Predicted effects of mutations in a nanobody against a helix-turn-helix protein

The target is a HigA2-like helix-turn-helix domain-containing protein from Cyanophyceae.

Target sequence: MTMTQGGDNVFEDLGFGAEEAADLKARADLMIKLRRYILNQGLTTEQAAALLGETQRQINNLMNGEIDLFSVEKLINMLVKTRM

Starting nanobody, with both chains numbered sequentially from the first residue shown: QVQLVESGGGLVQPGGSLRLSCAASGSTFSDYFRGWYRQAPGKQRELVAHILDDGFIMYADSVKGRFTISRDNAKNTVYLQMNSLKPEDTAVYYCNELRWTIKTSGKRTLEIYESWGQGTQVTVSS

This is the structural model for those sequences.
């Protein structure tokens, strides 16, 4: 594999405009960080919901990659709670 | 698709050092996470360290200060420098890569693709 194909933002490589691609990349990065935190800590959906200040439904939405249901601001607030 | 090959494992005495390498091939997209997990016999696989494309690094508390993750984008390779090794570091170490895209048929959904290497044994024993 080479690192010369595509740019640093995979969403631009898929044809999204630059502003939308930046927003989608930011959301995807944050969602992946949260997903990995939940899995690495072994949290149940209920435990993750309590920790992150979200409903169990929203945790399921996160784990299912429902990117349109989250904003960058919301995801940052969730991530802050993983750091205390 | 993406194939990950680990190397650098082996037998080492307590206090010793090893450097693991993870070379990737076959990908058509930039990855966003590359990292290392480990699994000791009878235990769950646990995160050791990972590095994102933006330089964000996470370490497990048990390895902070002793292990250093780094990458060489030209070689598409991620390294784990392991110093001050302890018997409890004995495990199979796996390289992991996470990529993602947006599925656009129907609801927009983040699709996540994980790839795992075959693992390399690290044994810390006197």
């Amino acid at each position: 594999m080479t690192m010369t194909q595509g740019g640093d933002n995979v969403f631009e490589d898929l044809g999204f405009g630059a502003e939308e691609a930046a927003d989608l990349k930011a959301r995807a990065d944050l969602m992946i960080k949260l997903r990995r935190y939940i899995l690495n800590q072994g949290l149940t959906t209920e435990q993750a919901a309590a920790l992150l200040g979200e409903t169990q439904r929203q945790i399921n939405n996160l784990m299912n990659g429902e990117i349109d249901l989250f904003s960058v601001e919301k995801l940052i607030n969730m991530l802050v709670k993983t750091r205390m | 698709q993406v194939q990950l090959v680990e190397s650098g494992g082996g037998l080492v005495q307590p206090g010793g050092s090893l450097r693991l390498s993870c070379a990737a091939s076959g990908s058509t997209f930039s990855d966003y996470f590359r990292g290392w997990y480990r699994q000791a016999p009878g235990k769950q696989r646990e995160l050791v360290a990972h590095i994102l494309d933006d330089g964000f690094i996470m370490y497990a508390d048990s390895v902070k200060g002793r292990f250093t993750i780094s990458r060489d984008n030209a070689k598409n390779t991620v390294y784990l420098q392991m110093n001050s090794l302890k018997p409890e570091d004995t495990a199979v170490y796996y390289c992991n890569e996470l990529r993602w895209t947006i599925k656009t048929s129907g609801k927009r959904t983040l699709e996540i693709y994980e790839s795992w290497g075959q693992g390399t044994q690290v044994t810390v024993s006197s």

All structures here are models, and every effect on binding is read from a computed estimate of the interface rather than from an experiment, so whether any of these designs really binds is unknown.

1. Trial 1 combines Tyr32→His in CDR1 with Ile112→Leu in CDR3. The pair is predicted to be neutral, and the starting nanobody remains the working design. Ile112 packs against Ile32 and Arg35 of the target, and Leu112 does the same. Residue 32 of the binder has no steady contact with the target in either form. The likely reason for the small effect is that leucine and isoleucine are alike in size and greasiness, so the exchange alters little.

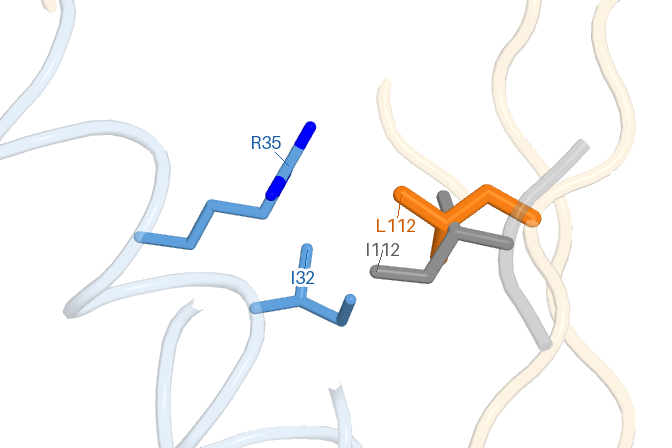
Ile112→Leu beside target residues Ile32 and Arg35, with the old side chain in gray, the new one in orange and the target in blue. The close-ups each come from a single predicted structure, whose polar contacts are dashed; the text follows the consensus of the predictions, so the two can differ.

2. Trial 2 pairs Thr28→Leu in CDR1 with Asp54→Gly in CDR2. Together they are predicted to be deleterious, and the working design stays unchanged. Thr28 only grazes target Gln5. Asp54 lies near target Asp29, another negative charge, so its removal might look like a relief. The model nevertheless loses a reliable placement of the binder. The contacts do not explain this, and the two mutations are not separated.

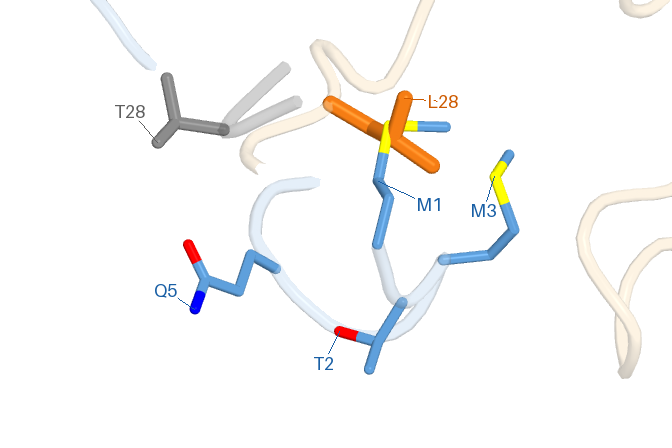
Thr28→Leu laid onto the earlier design's pose, near target residues Met1, Thr2, Met3 and Gln5.

3. Trial 3 brings together Phe33→Tyr in CDR1 and two CDR3 mutations, Thr101→Arg and Ile112→Asp. The combination outperforms the working design in silico and replaces it. Phe33 packs on target Ile32, Lys33 and Arg36, whereas Tyr33 keeps only the packing on Arg36. Residue 101 makes no steady contact before or after. At position 112, packing on target Ile32 and Arg35 gives way to a salt bridge between Asp112 and Arg35. This new pairing of opposite charges may contribute to the gain, but the trial does not show which mutation is responsible.

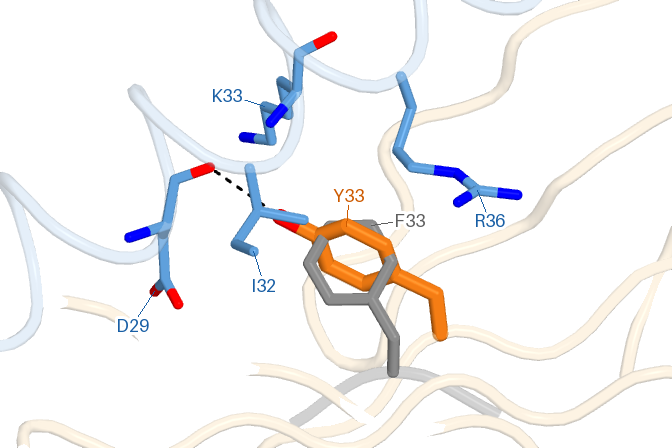
Phe33→Tyr beside target residues Asp29, Ile32, Lys33 and Arg36.

4. Trial 4 introduces Phe29→Asn in CDR1 and Asp54→Asn in CDR2. This pair is predicted to be strongly deleterious and is not carried forward. Phe29 has no steady contact with the target. Asp54, in the working design, forms a salt bridge with target Lys33. Asparagine is close to aspartate in size but carries no charge, so it cannot keep that salt bridge, which may be part of the loss. The model no longer settles on a binding position, and the share of Phe29→Asn remains unknown.

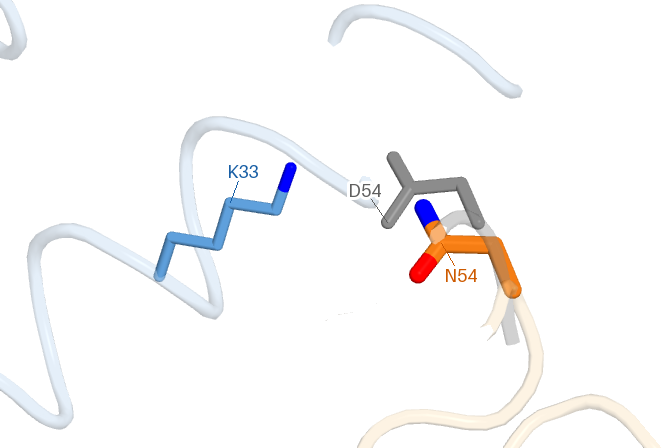
Asp54→Asn beside target residue Lys33.

5. Trial 5 tests a single CDR3 mutation, Leu110→Tyr. It is expected to reduce affinity greatly, so the working design is kept. Leu110 packs on target Ala28, Met31, Ile32 and Gly65, and its backbone hydrogen-bonds to Arg35 and to the backbone of Gly65. With Tyr110 the model finds no dependable arrangement. A plausible reason is size: the tyrosine ring is bulkier than leucine and may not fit among the same neighbors. Because nothing else changes, the predicted loss belongs to this mutation alone.

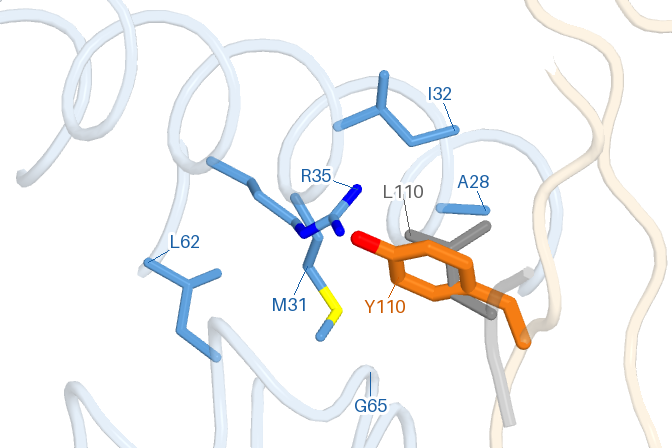
Leu110→Tyr among target residues Ala28, Met31, Ile32, Arg35, Leu62 and Gly65.

6. Trial 6 joins Phe56→Tyr in CDR2 to Glu114→Asp in CDR3. The two together are predicted to strengthen binding, and they enter the working design. Both positions keep their old partners: residue 56 still packs on target Lys33, and residue 114 still forms a salt bridge with target Arg36. Elsewhere, Asp112 gains a salt bridge with Arg36, while framework Tyr37 loses its hydrogen bond to that same arginine. The extra charge pairing may help, though the credit cannot be divided between the two mutations.

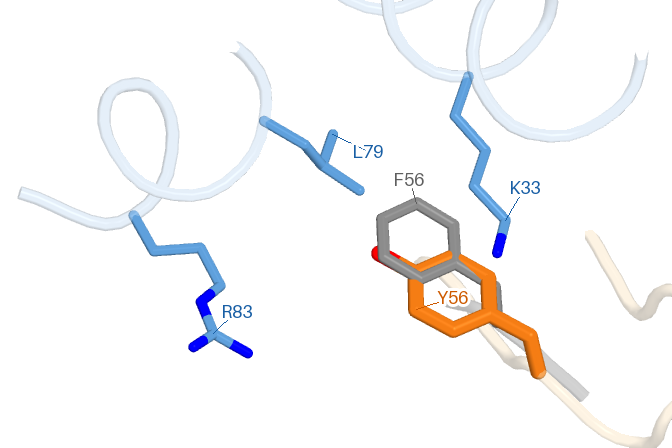
Phe56→Tyr beside target residues Lys33, Leu79 and Arg83.

7. Trial 7 combines Tyr56→Leu in CDR2 with Thr104→Pro and Asp112→Glu in CDR3. The set underperforms the working design in silico and is dropped. Glu112 retains the salt bridges that Asp112 makes with target Arg35 and Arg36, and also packs on Ile32 and Arg35. Leu56, by contrast, keeps only a slight touch on Lys33, where Tyr56 packs firmly. Residue 104 has no steady contact either way, and the whole binder shifts on the target. Loss of the aromatic ring at position 56 is one possible cause, but the mutations are not tested apart.

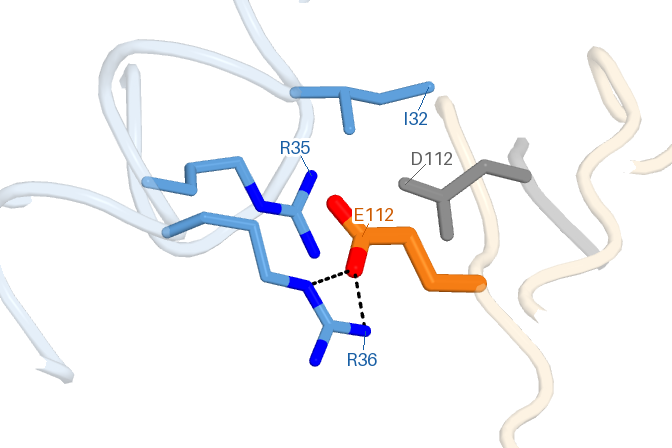
Asp112→Glu beside target residues Ile32, Arg35 and Arg36.

8. Trial 8 makes one mutation in CDR3, Ser105→Arg. It is predicted to be very harmful, and the working design stands. Ser105 has only a marginal contact with target Gly7, so little direct binding is at stake there. Even so, the model cannot place the arginine variant with confidence. Arginine is much larger than serine and adds a positive charge, but the contacts do not show why this is so costly.

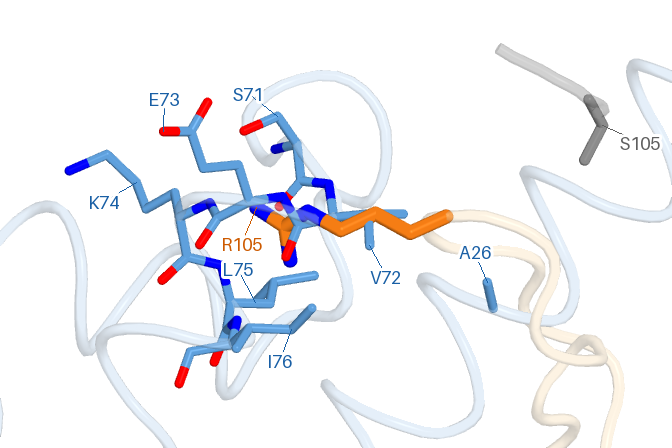
Ser105→Arg laid onto the earlier design's pose, near target residues Ala26, Ser71, Val72, Glu73, Lys74, Leu75 and Ile76.

9. Trial 9 applies Tyr56→Phe in CDR2 along with Asp112→Phe and Asp114→Ser in CDR3. The trio is predicted to weaken binding severely and is rejected. In the working design Asp112 forms salt bridges with target Arg35 and Arg36, and Asp114 forms another with Arg36. Neither phenylalanine nor serine carries a charge, so both sources of charge pairing disappear, which probably matters here. Residue 56 stays aromatic, but its contribution cannot be read from this combination, for which no trustworthy complex is modelled.

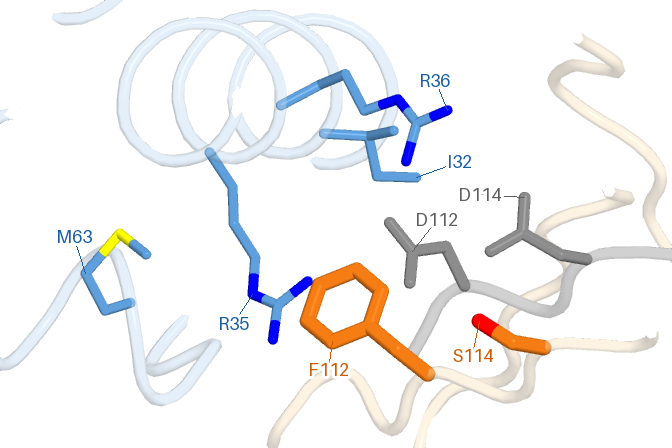
Asp112→Phe and Asp114→Ser beside target residues Ile32, Arg35, Arg36 and Met63.

10. Trial 10 tests Tyr56→Ser in CDR2 with Ser105→Gly and Thr109→Val in CDR3. The outcome is predicted to be strongly deleterious, and none of the three is kept. Tyr56 packs on target Lys33, Thr109 packs on target Gly65, and Ser105 only skims Gly7. Serine is small and has no ring with which to cover the lysine, a likely weakness of this variant. The binder's position becomes uncertain in the model, and the separate effects of the other two mutations stay unresolved.

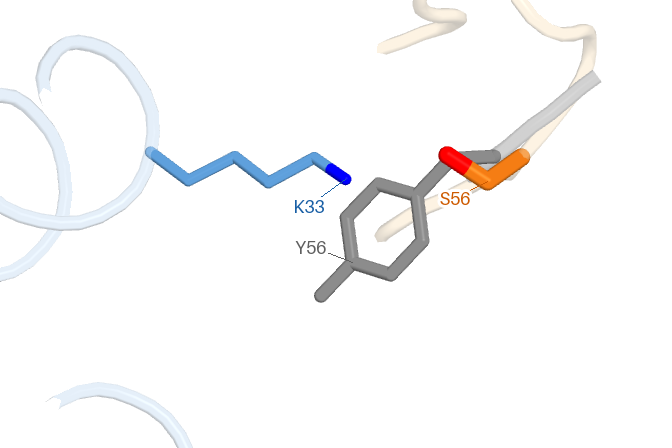
Tyr56→Ser laid onto the earlier design's pose, near target residue Lys33.

11. Trial 11 pairs Asp53→Trp in CDR2 with Arg108→Gly in CDR3. The pair is expected to reduce affinity sharply, and the working design is retained. Arg108 forms salt bridges with target Glu20 and Asp68 and packs on Leu24 and Asp68, although it also sits near the like charge of Arg27. Glycine has no side chain to supply any of this, which offers a reasonable explanation for the loss. Asp53 lies near target Asp29, and its replacement by a large tryptophan may matter too. No convincing complex remains.

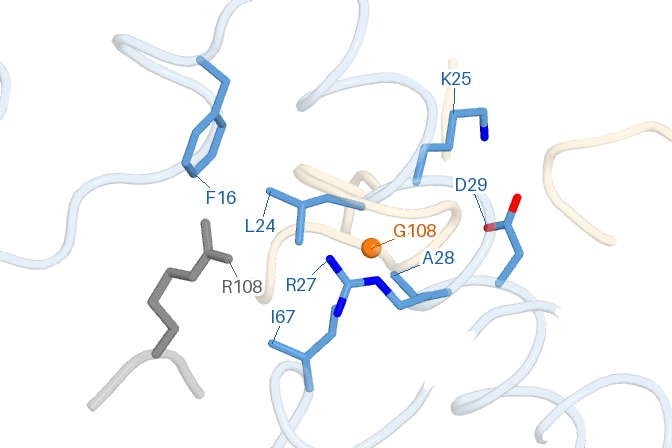
Arg108→Gly laid onto the earlier design's pose, near target residues Phe16, Leu24, Lys25, Arg27, Ala28, Asp29 and Ile67.

12. Trial 12 combines Tyr56→Gln in CDR2 with Ile102→Met in CDR3. Together they are predicted to be highly deleterious and are not adopted. Tyr56 packs on target Lys33, and Ile102 packs on target Leu24 and Ile67. Glutamine is polar and lacks an aromatic ring, so poorer cover of Lys33 is a possible cause. Methionine remains hydrophobic, and the contacts give no clear reason for it to fail. The model does not hold the variant in a definite position, leaving the two effects entangled.

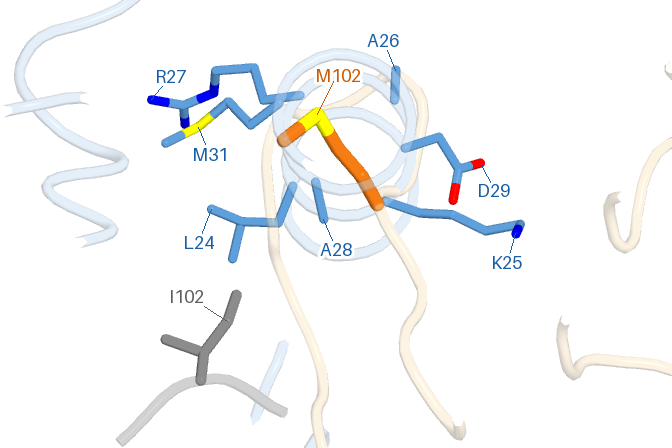
Ile102→Met laid onto the earlier design's pose, near target residues Leu24, Lys25, Ala26, Arg27, Ala28, Asp29 and Met31.

13. Trial 13 changes three CDR3 residues: Trp100→Ile, Arg101→Val and Thr104→Pro. The set underperforms the working design in silico by a wide margin and is discarded. Trp100 packs on target Lys25, Ala28 and Ile32. Arg101 has only a faint contact with target Val10, and Thr104 has none that is steady. Isoleucine is hydrophobic but much smaller than tryptophan, so it probably covers less of this surface. The model gives no reliable complex, and the three mutations cannot be judged one by one.

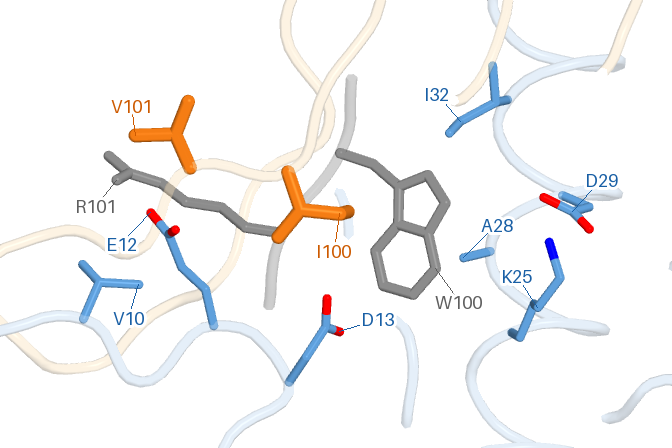
Trp100→Ile and Arg101→Val laid onto the earlier design's pose, near target residues Val10, Glu12, Asp13, Lys25, Ala28, Asp29 and Ile32.

14. Trial 14 alters three other side chains in CDR3: Leu98→Ile, Arg101→Lys and Leu110→His. The combination is predicted to be very harmful, and the working design continues unchanged. Leu98 packs on target Arg36, and Arg101 lightly meets Val10. Leu110 has the richest contacts of the three, with packing on target Ala28, Met31, Ile32 and Gly65. Histidine is more polar than leucine and suits such a largely nonpolar setting less well, a likely factor. The other two exchanges are conservative, but their effects are not isolated.

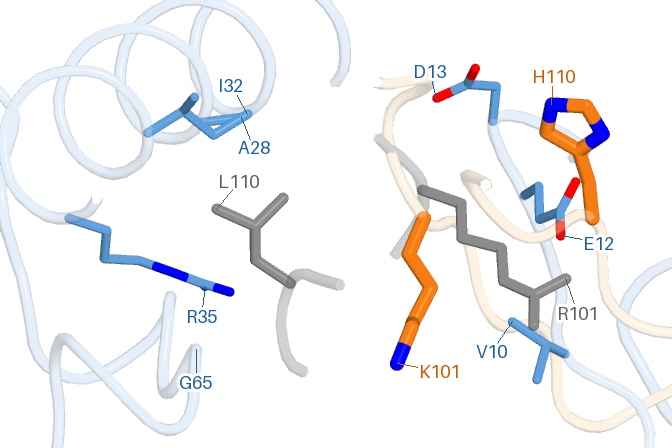
Leu110→His and Arg101→Lys laid onto the earlier design's pose, near target residues Val10, Glu12, Asp13, Ala28, Ile32, Arg35 and Gly65.

15. Trial 15 makes a single CDR2 mutation, Leu52→Phe. It is predicted to be beneficial and becomes part of the working design. Leu52 packs on target Lys33, while Phe52 packs on both Lys33 and Ile32. The larger aromatic side chain probably offers more hydrophobic surface to the target. Elsewhere, Tyr37 regains a hydrogen bond to target Arg36, and Leu98 adds packing on Ile32. As the only mutation made, Leu52→Phe accounts for the predicted gain.

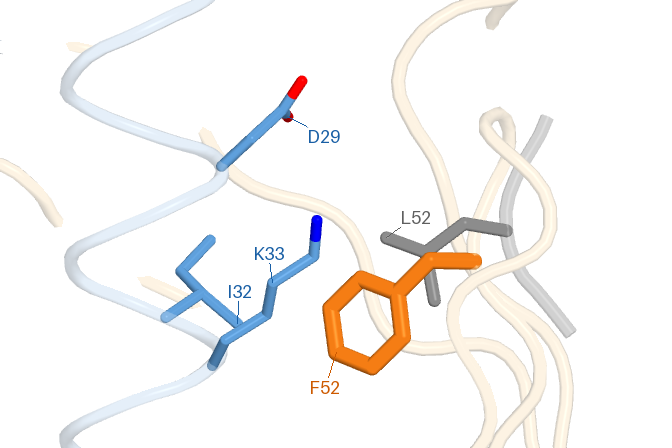
Leu52→Phe beside target residues Asp29, Ile32 and Lys33.

16. Trial 16 examines Tyr56→Ala in CDR2 by itself. The mutation is expected to weaken binding greatly, so the working design from trial 15 is kept. Tyr56 packs on target Lys33 and Leu79, whereas Ala56 makes no steady contact, most likely because its side chain is too small. The binder also shifts. Ile102 gains packing on target Phe11, but three contacts vanish: the salt bridge from Asp31 to Lys25, the hydrogen bond from Tyr37 to Arg36, and the packing of Met58 on Arg36.

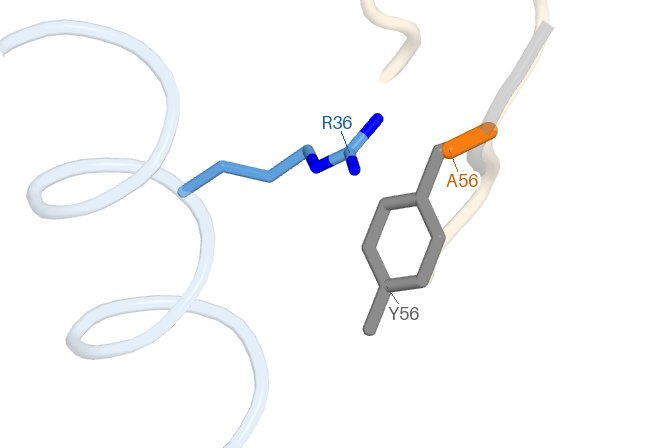
Tyr56→Ala near target residue Arg36, with the old binder laid onto the new pose.

The best design overall is the one reached in trial 15. It carries Phe33→Tyr, Leu52→Phe, Phe56→Tyr, Thr101→Arg, Ile112→Asp and Glu114→Asp, and is predicted to bind far better than the starting nanobody.

Final nanobody sequence: QVQLVESGGGLVQPGGSLRLSCAASGSTFSDYYRGWYRQAPGKQRELVAHIFDDGYIMYADSVKGRFTISRDNAKNTVYLQMNSLKPEDTAVYYCNELRWRIKTSGKRTLEDYDSWGQGTQVTVSS

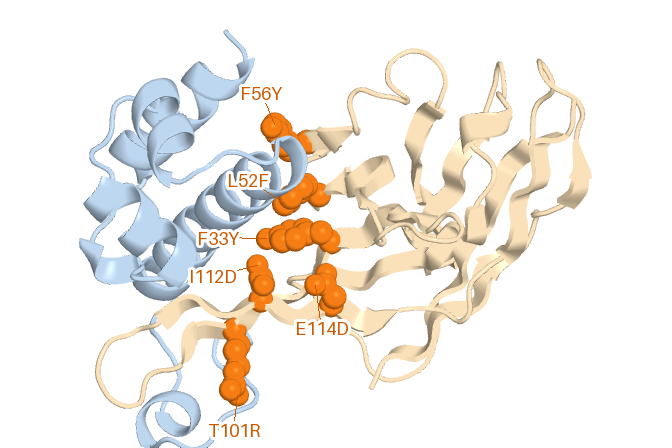
The whole final complex, with the target in pale blue, the binder in pale orange and the side chains that differ from the start as orange spheres.

What this target wants from a binder

The predictions favor a binder that covers the greasy and positively charged face around target Ile32, Lys33, Arg35 and Arg36. In CDR2, position 52 favors a large aromatic side chain: phenylalanine improves on leucine in a clean test. Position 56 also favors an aromatic residue over Lys33 and Leu79. Alanine there is clearly costly by itself, and leucine, serine and glutamine appear only in losing combinations. Whether tyrosine surpasses phenylalanine remains open.

In CDR3, position 110 calls for leucine. Tyrosine alone is strongly unfavorable, and histidine fails as part of a set. Acidic residues at 112 and 114 suit target Arg35 and Arg36. Aspartate appears at both in the best design, although its benefit is never isolated, and glutamate at 112 keeps the salt bridges within a losing combination. Arg108 answers target Glu20 and Asp68, while Trp100 covers Lys25, Ala28 and Ile32. Keeping both is prudent, though each is tested only alongside other changes.

The predictions also advise keeping Asp54, since both uncharged replacements appear in losing pairs, and avoiding arginine at position 105, where it is harmful alone despite the weak contact it replaces. More broadly, they favor matching acids to the target's arginines and lysines, placing broad hydrophobic side chains over Ile32 and Lys33, and not assuming that a residue with few contacts is free to change.